The target is RraB, a bacterial inhibitor of ribonuclease E.

Target sequence: MIDLPDDENGDVLRRMVARGDDLSRPRIVDFTQVFPTEAAARAFAAKAEADGLFAVVAMTETAENLPWDVVIEHAIAPSHAAVTALELQLAAMAESFGGRADGWGCESVIGDEPLQRPLR

Starting nanobody, numbered sequentially rather than by an antibody scheme: EVQLVESGGGLVQPGGSLRLSCAASGRTSRVYAVGWFRQAPGQEREFVALITMGGASTDYSDSAKGRFTISRDNAKNTVYLQMNSLKPEDTGVYFCAALYTGSSIRLYWGQGTQVTVSS

The two are predicted to dock like this:
Amino acid sequence: MIDLPDDENGDVLRRMVARGDDLSRPRIVDFTQVFPTEAAARAFAAKAEADGLFAVVAMTETAENLPWDVVIEHAIAPSHAAVTALELQLAAMAESFGGRADGWGCESVIGDEPLQRPLR
Amino acid sequence: EVQLVESGGGLVQPGGSLRLSCAASGRTSRVYAVGWFRQAPGQEREFVALITMGGASTDYSDSAKGRFTISRDNAKNTVYLQMNSLKPEDTGVYFCAALYTGSSIRLYWGQGTQVTVSS
Repeated sequence: MIDLPDDENGDVLRRMVARGDDLSRPRIVDFTQVFPTEAAARAFAAKAEADGLFAVVAMTETAENLPWDVVIEHAIAPSHAAVTALELQLAAMAESFGGRADGWGCESVIGDEPLQRPLR
Repeated sequence: EVQLVESGGGLVQPGGSLRLSCAASGRTSRVYAVGWFRQAPGQEREFVALITMGGASTDYSDSAKGRFTISRDNAKNTVYLQMNSLKPEDTGVYFCAALYTGSSIRLYWGQGTQVTVSS
């Protein structure tokens, strides 16, 4: 068994493995940050793209104070270290634009099934 | 919520060493990663190193690899950054940051500690 840390990211990854997910297989992992304005979201996205990351800006909910999403789509094998490192770095960058981290997720990869989202 | 206090900064000659501390208090059980960032005058804050709270996982920037070591003492709720072979380009304010999960994900910062590497 892969020894995963006893924290929230470890819990998520453990549940994926319990369902048969092969964490060694790269896939698109989405990291979401949320912002109070479109201008802030687009400034964050521009900075992320200047750093070589792929960013998608969208409006999701107008009832919340932070209705603008920027999703960083990154192709990695989702090890605990890799996911937690990127989560921390993106959270720090988002705060420079008045935003914050809002989680991460990815498709399941079970067996040899083709990815629904091709790697970039 | 979590409060972070950095210490251990100072003036050191090139080639010297410093050990920074990041002491955490409050709801520390909800902190799952602590990182160090630094900011030189006129520069953007840059990532230096991180450590996860639930395991021994660490990550380093290219500039830190081989010279800096991040570690933790869970009994003291403290994360350390051992900095060896210091160079003038390591000069800056060093901040620790804690990734926290409650009803939402939050990032908590310390006030920073100055590191100056100069002859």

All structures and outcomes here come from computed predictions, not from measurements.

## Step 1: Y32L, V34F, D59Y, L99I

From what the model says, making Y32L, V34F, D59Y and L99I together likely diminishes binding, so the starting sequence remains the working design. Binder Y32 in CDR1 and L99 in CDR3 both lie against target E87, and Y32 also hydrogen-bonds to it. Neither replacement keeps that contact. Binder Y59 meets target A81 and A82 instead of A85, and binder F34 finds no lasting partner. Losing hold of E87 is a plausible cause, though no single replacement can be blamed.

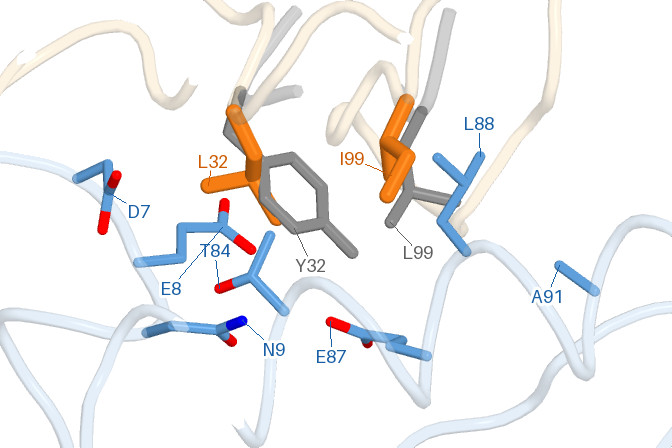
Y32L and L99I near target D7, E87 and L88, with old side chains gray, new ones orange and target residues blue. These views use one predicted model apiece and draw its polar contacts as dashes; the discussion ignores those that don't recur across predictions.

## Step 2: L107Y

The L107Y variant's predicted engagement with the target fades sharply, and it is dropped. The CDR3 leucine rests against A91, A92 and E95 on a target helix; with tyrosine, the model cannot place the binder reliably. The larger, rigid ring probably does not fit so close to the helix.

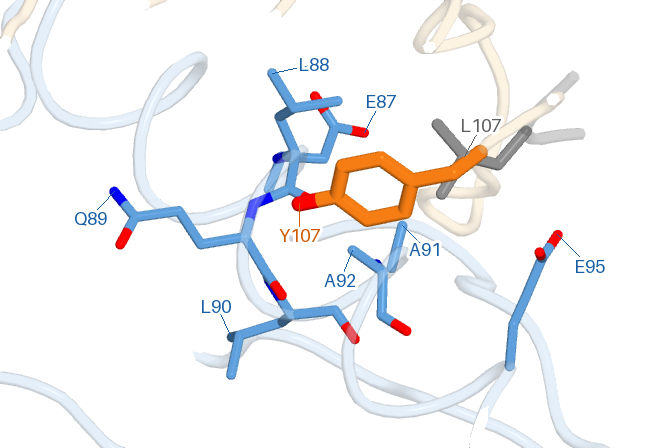
L107Y laid onto the working design's pose, beside target A91, A92 and E95.

## Step 3: G55W, L99I, T101I, I105L

As a result of G55W, L99I, T101I and I105L, predicted affinity decreases greatly, and none is kept. Beforehand, binder G55 grazes target P5, while the CDR3 residues contact target E8, E87, L88 and A101. The variant has no dependable pose, so its contacts cannot show which replacement matters.

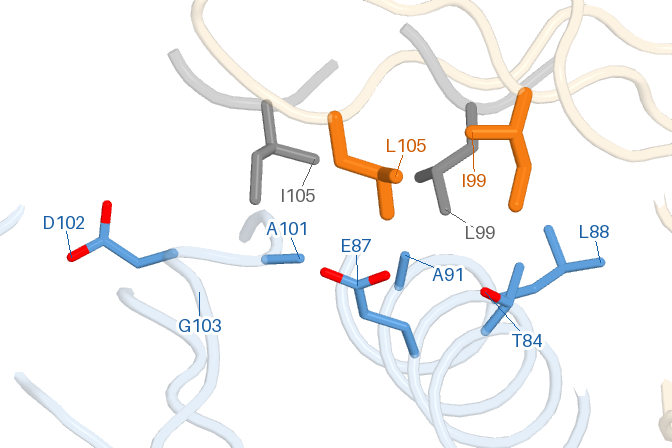
I105L and L99I near target E87, L88 and A101.

## Step 4: D59G

For the D59G variant, predicted affinity stays about level with the working design, which keeps D59. This CDR2 aspartate lies against target A85, whereas glycine makes no lasting contact. The side chain apparently contributes little on balance.

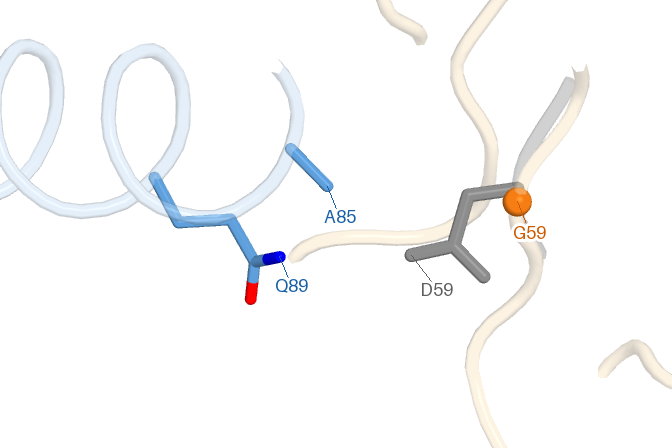
D59G beside target A85 and Q89.

## Step 5: I105Q

According to the model, I105Q likely diminishes binding severely, so isoleucine stays. Binder I105 in CDR3 sits against A101 on a target strand, and the glutamine variant has no settled position. A polar amide is probably a poor substitute at this nonpolar contact, since burying it without a hydrogen-bond partner is costly.

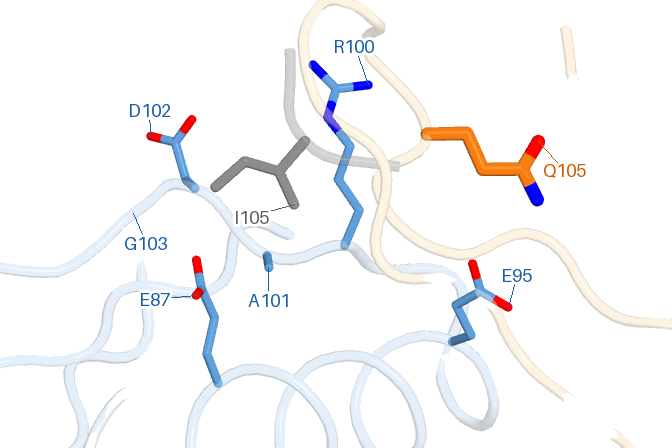
I105Q laid onto the working design's pose, near target R100, A101 and D102.

## Step 6: G54S

The G54S variant's modelled engagement remains about steady, and the replacement is not adopted. Glycine in CDR2 only brushes the target loop at P5, D6 and D7, while serine settles against P5. Contact with target T84 also passes from binder T52 to L50. These small shifts seem to bring no net gain.

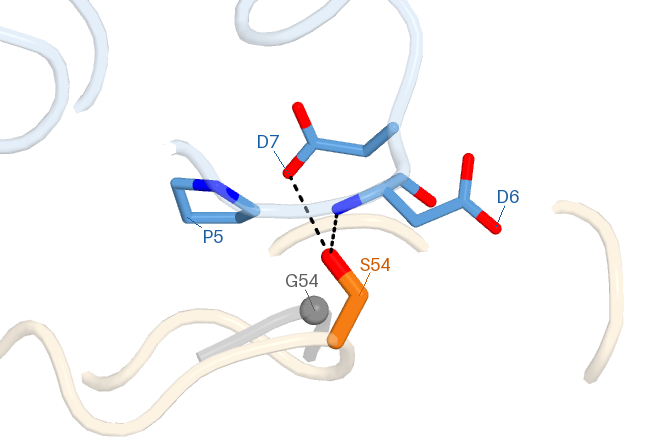
G54S beside target P5, D6 and D7.

## Step 7: T101P

With T101P, computed affinity decreases, and the working design is unchanged. Proline preserves this CDR3 position's packing against target E8 but loses threonine's hydrogen bond. Binder R30 gains a salt bridge to E8 and binder S104 meets target R100, without making up the difference. The cost may come from proline's constraint on the loop backbone, perhaps together with the lost bond.

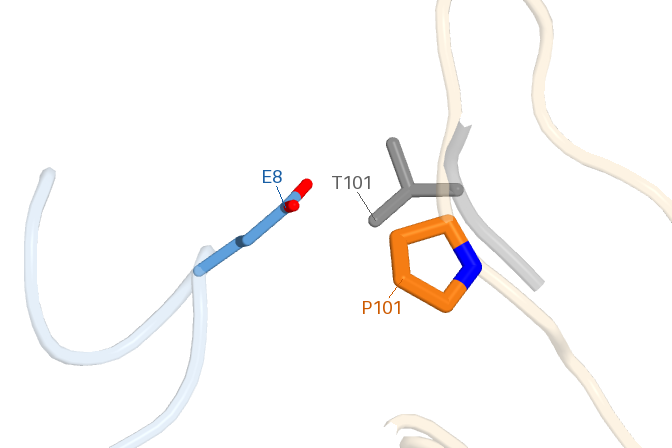
T101P beside target E8.

## Step 8: L99H

For the L99H variant, expected affinity falls far below that of the working design, so leucine stays. Binder L99 lies against target E87 and L88, and with histidine no convincing complex emerges. A flat, polar ring probably cannot reproduce the hydrophobic fit between the two leucines.

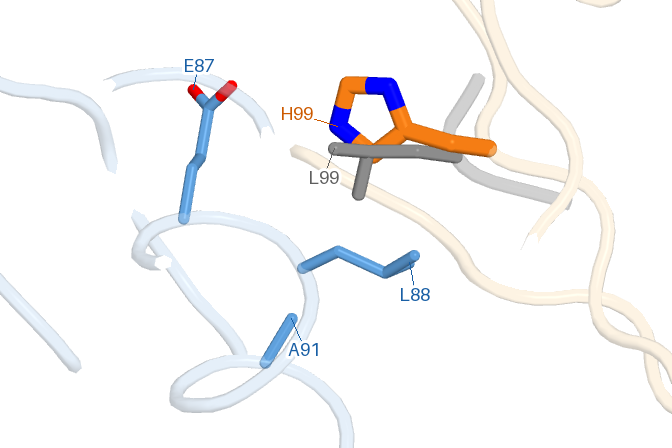
L99H near target E87, L88 and A91.

## Step 9: L50M, T52N, G54R, L99H

The model suggests that combining L50M, T52N, G54R and L99H greatly diminishes binding, and the set is discarded. In the working design, CDR2 residues L50 and T52 cover target H80, T84, A85 and L88; the variant cannot be placed with confidence. L99H does comparable damage alone, so this step says little about the other replacements.

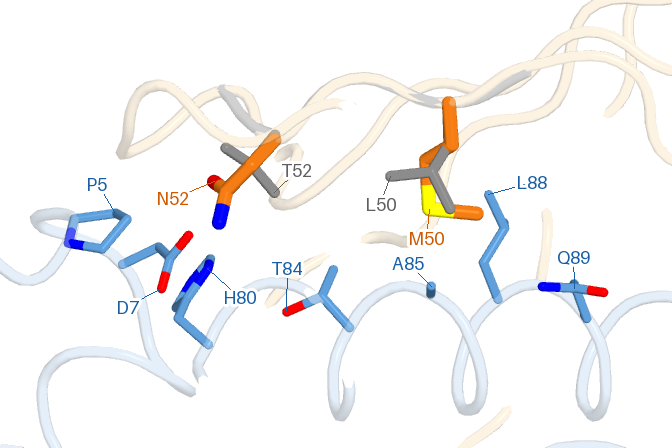
L50M and T52N laid onto the working design's pose, near target H80, T84, A85 and L88.

## Step 10: T101R

The T101R variant's predicted engagement intensifies, and it becomes the working design. Threonine reaches only target E8. Arginine still lies against E8, but forms salt bridges with target E8 and E87 and a hydrogen bond to target N9. Its length and positive charge appear well suited to this acidic patch. Elsewhere, binder F47 gains target L88 and binder L50 gains target T84, while binder L99 loses E87.

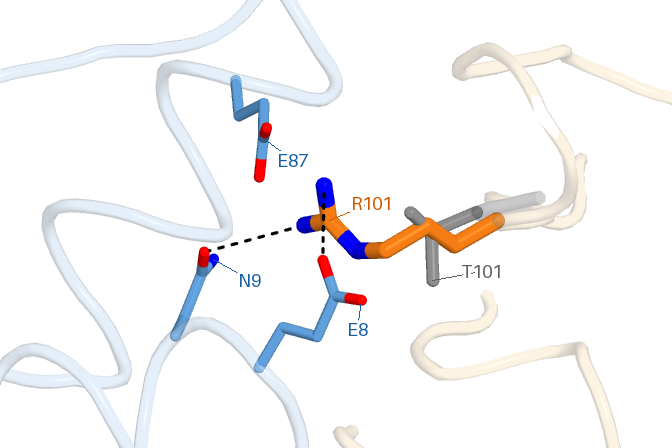
T101R with target E8, N9 and E87.

## Step 11: G54R

As a result of G54R, predicted affinity increases, and the replacement joins T101R in the working design. Where glycine hardly reaches the target loop, arginine lies along D6 and D7. Binder S57 gains a hydrogen bond to target H80. At target E87, binder L99 regains contact, while Y32 loses its packing and R101 its salt bridge.

Since serine makes no clear difference here, reach and positive charge near the aspartates may explain the gain, although R54 shows no salt bridge. The same replacement appears in the discarded set of step 9, a reminder that a group can hide a useful member.

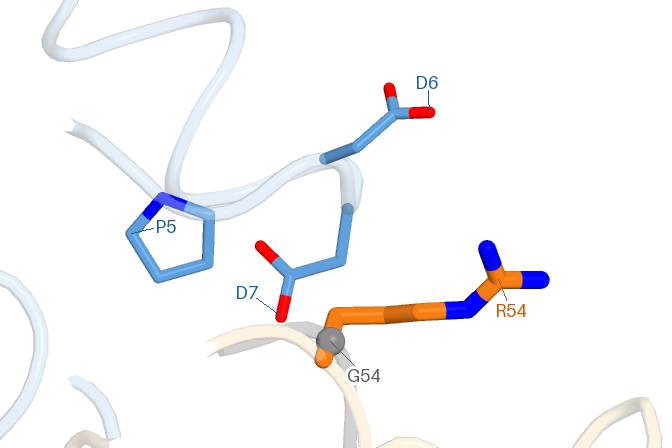
G54R beside target P5, D6 and D7.

## Step 12: L50Y

For the L50Y variant, modelled affinity falls steeply relative to the working design, which keeps leucine. Binder L50 fits against target T84, A85 and L88, and tyrosine leaves the pose uncertain. As at binder position 107, there is probably too little room for the ring against the helix.

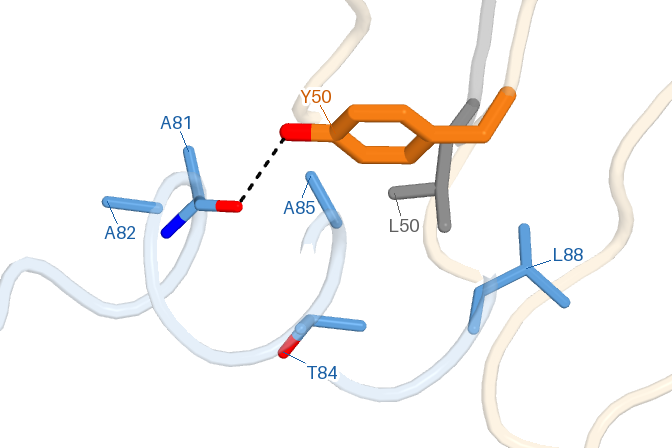
L50Y near target T84, A85 and L88.

## Step 13: A33V, A56S, S57G, Y100A

From what the model says, A33V, A56S, S57G and Y100A together likely enhance binding, and all four enter the working design. In CDR1, binder A33 only grazes target T84, whereas V33 rests against T84 and L88. Binder G57 gives up serine's hydrogen bond to target H80, and binder positions 56 and 100 have no lasting contact before or after.

Nearby contacts shift too: binder Y32 regains its packing against target E87, binder L99 reaches target A91, and binder R54 trades target D7 for P5. Binder F47 and L50 let go of target L88 and T84, respectively. Valine's closer fit to the helix is an appealing explanation, but no variant tests it alone.

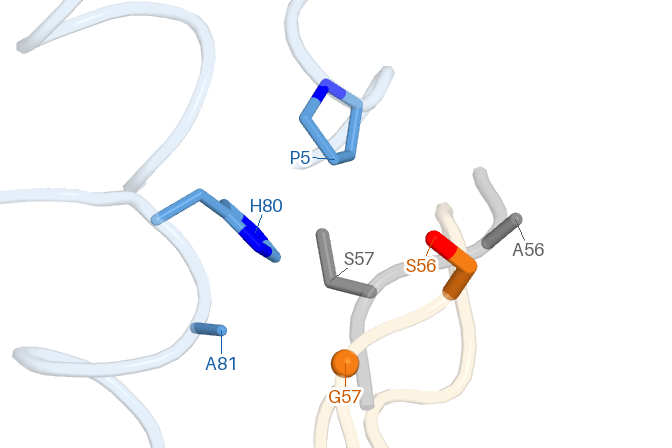
S57G and A56S near target P5, H80 and A81.

## Step 14: V34Y, G35F, L99F, I105S

With V34Y, G35F, L99F and I105S, computed engagement fades drastically, and the set is rejected. Binder V34 and G35 skim target L88, binder L99 lies against it, and binder I105 meets target A101. The variant yields no trustworthy pose. Aromatic crowding around L88 and a lost nonpolar contact at A101 are both possible causes.

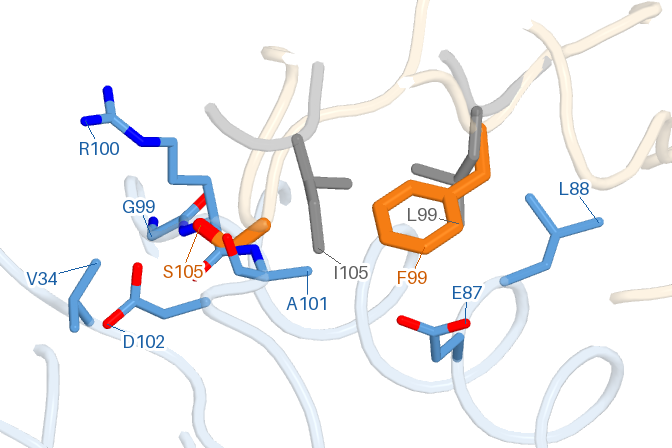
I105S and L99F laid onto the working design's pose, near target E87, L88 and A101.

## Step 15: R101T

After the reversion R101T, predicted affinity roughly holds, and the working design keeps arginine. Binder R101 by now bridges to both target E8 and E87 again and hydrogen-bonds to N9, while threonine merely rests against E8. The contacts do not explain why this loss costs so little, given step 10. The replacements adopted since may have reduced the dependence on this position.

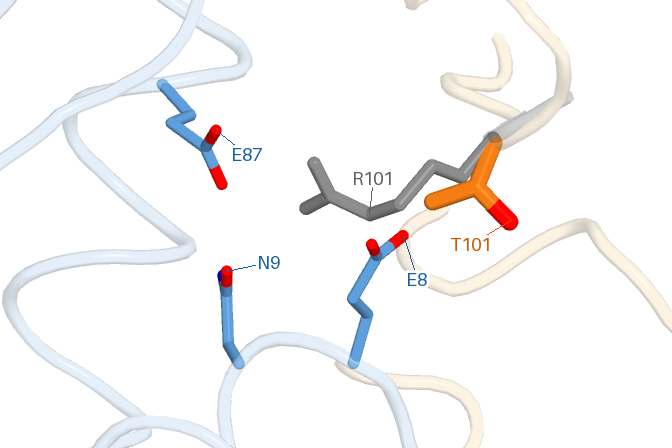
R101T with target E8, N9 and E87.

## Step 16: Y32F

For the Y32F variant, expected affinity stays about level, and tyrosine is retained. Phenylalanine keeps the packing against target T84 and E87 without the hydrogen bond to E87, and binder R54 recovers target D7. The hydroxyl therefore looks dispensable as long as the ring remains.

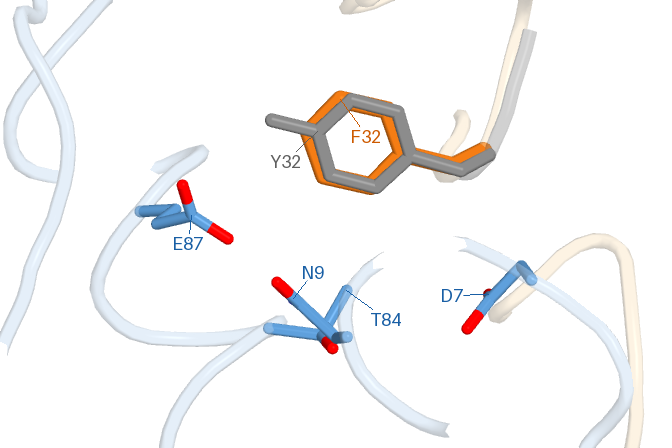
Y32F near target T84 and E87.

## Step 17: G55F

By the model's account, G55F likely diminishes binding by a wide margin, so glycine stays. This CDR2 glycine only brushes target P5, whereas phenylalanine lies across target D3, L4 and P5. The added contacts do not explain the result. The binder's loop may need the backbone freedom of glycine, which would also fit the G55W-containing variant of step 3.

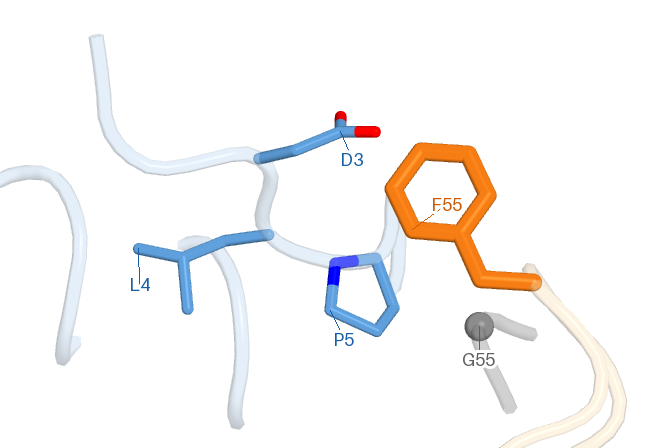
G55F beside target D3, L4 and P5.

## Step 18: Y32D, G35L, T52K, R101K

With Y32D, G35L, T52K and R101K, predicted engagement fades severely, and none is carried forward. No reliable pose remains to inspect. Aspartate would replace the binder ring beside target E87 with a like charge, while leucine near target L88 and lysine near target H80 and T84 could crowd the helix. Lysine at binder position 101 keeps the charge but may miss arginine's bonds. These effects cannot be separated.

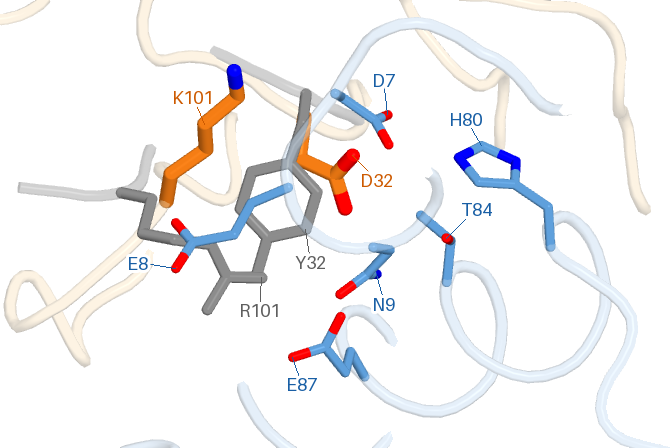
R101K and Y32D laid onto the working design's pose, near target E8, N9, T84 and E87.

## The resulting design

The best design overall is that of step 13, carrying A33V, G54R, A56S, S57G, Y100A and T101R. It is predicted to bind far better than the starting nanobody, and its interface is modelled with confidence.

Final sequence: EVQLVESGGGLVQPGGSLRLSCAASGRTSRVYVVGWFRQAPGQEREFVALITMRGSGTDYSDSAKGRFTISRDNAKNTVYLQMNSLKPEDTGVYFCAALARGSSIRLYWGQGTQVTVSS

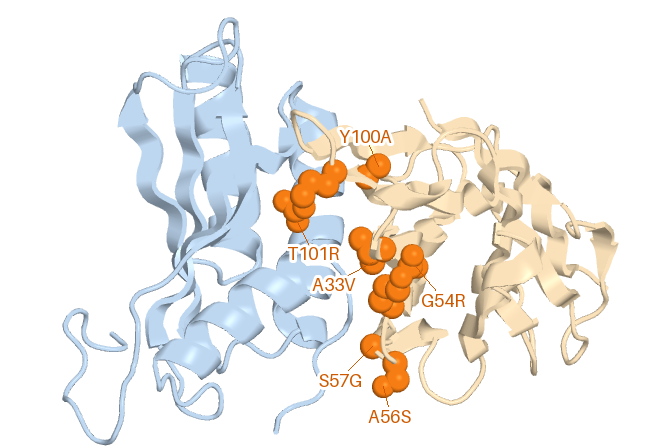
The whole final complex, with the target pale blue, the binder pale orange and the side chains that differ from the start as orange spheres.

## What RraB wants from a binder

The predictions favor a close, largely nonpolar fit along the target's helical surface from H80 to E95, centered on L88. Binder V33, L50, L99 and L107 supply aliphatic packing, flanked by T52 and by framework F37, F47 and W109, which also hydrogen-bonds to target E95. These framework residues are untested. Binder I105 extends the nonpolar surface to target A101. The clearest preferences are for keeping leucine at binder positions 50, 99 and 107 and isoleucine at 105.

Near the acidic target residues D6, D7, E8 and E87, the predictions favor arginine at binder positions 54 and 101, although threonine serves about as well at 101 in the final design. Binder position 32 accepts either tyrosine or phenylalanine. Binder D59 ends up hydrogen-bonded to target Q89, but appears dispensable in the starting design.

On the binder, the predictions argue against tyrosine at 50 or 107, polar replacements such as histidine at 99 or glutamine at 105, proline at 101, and a bulky aromatic in place of G55, even when it touches more of the target.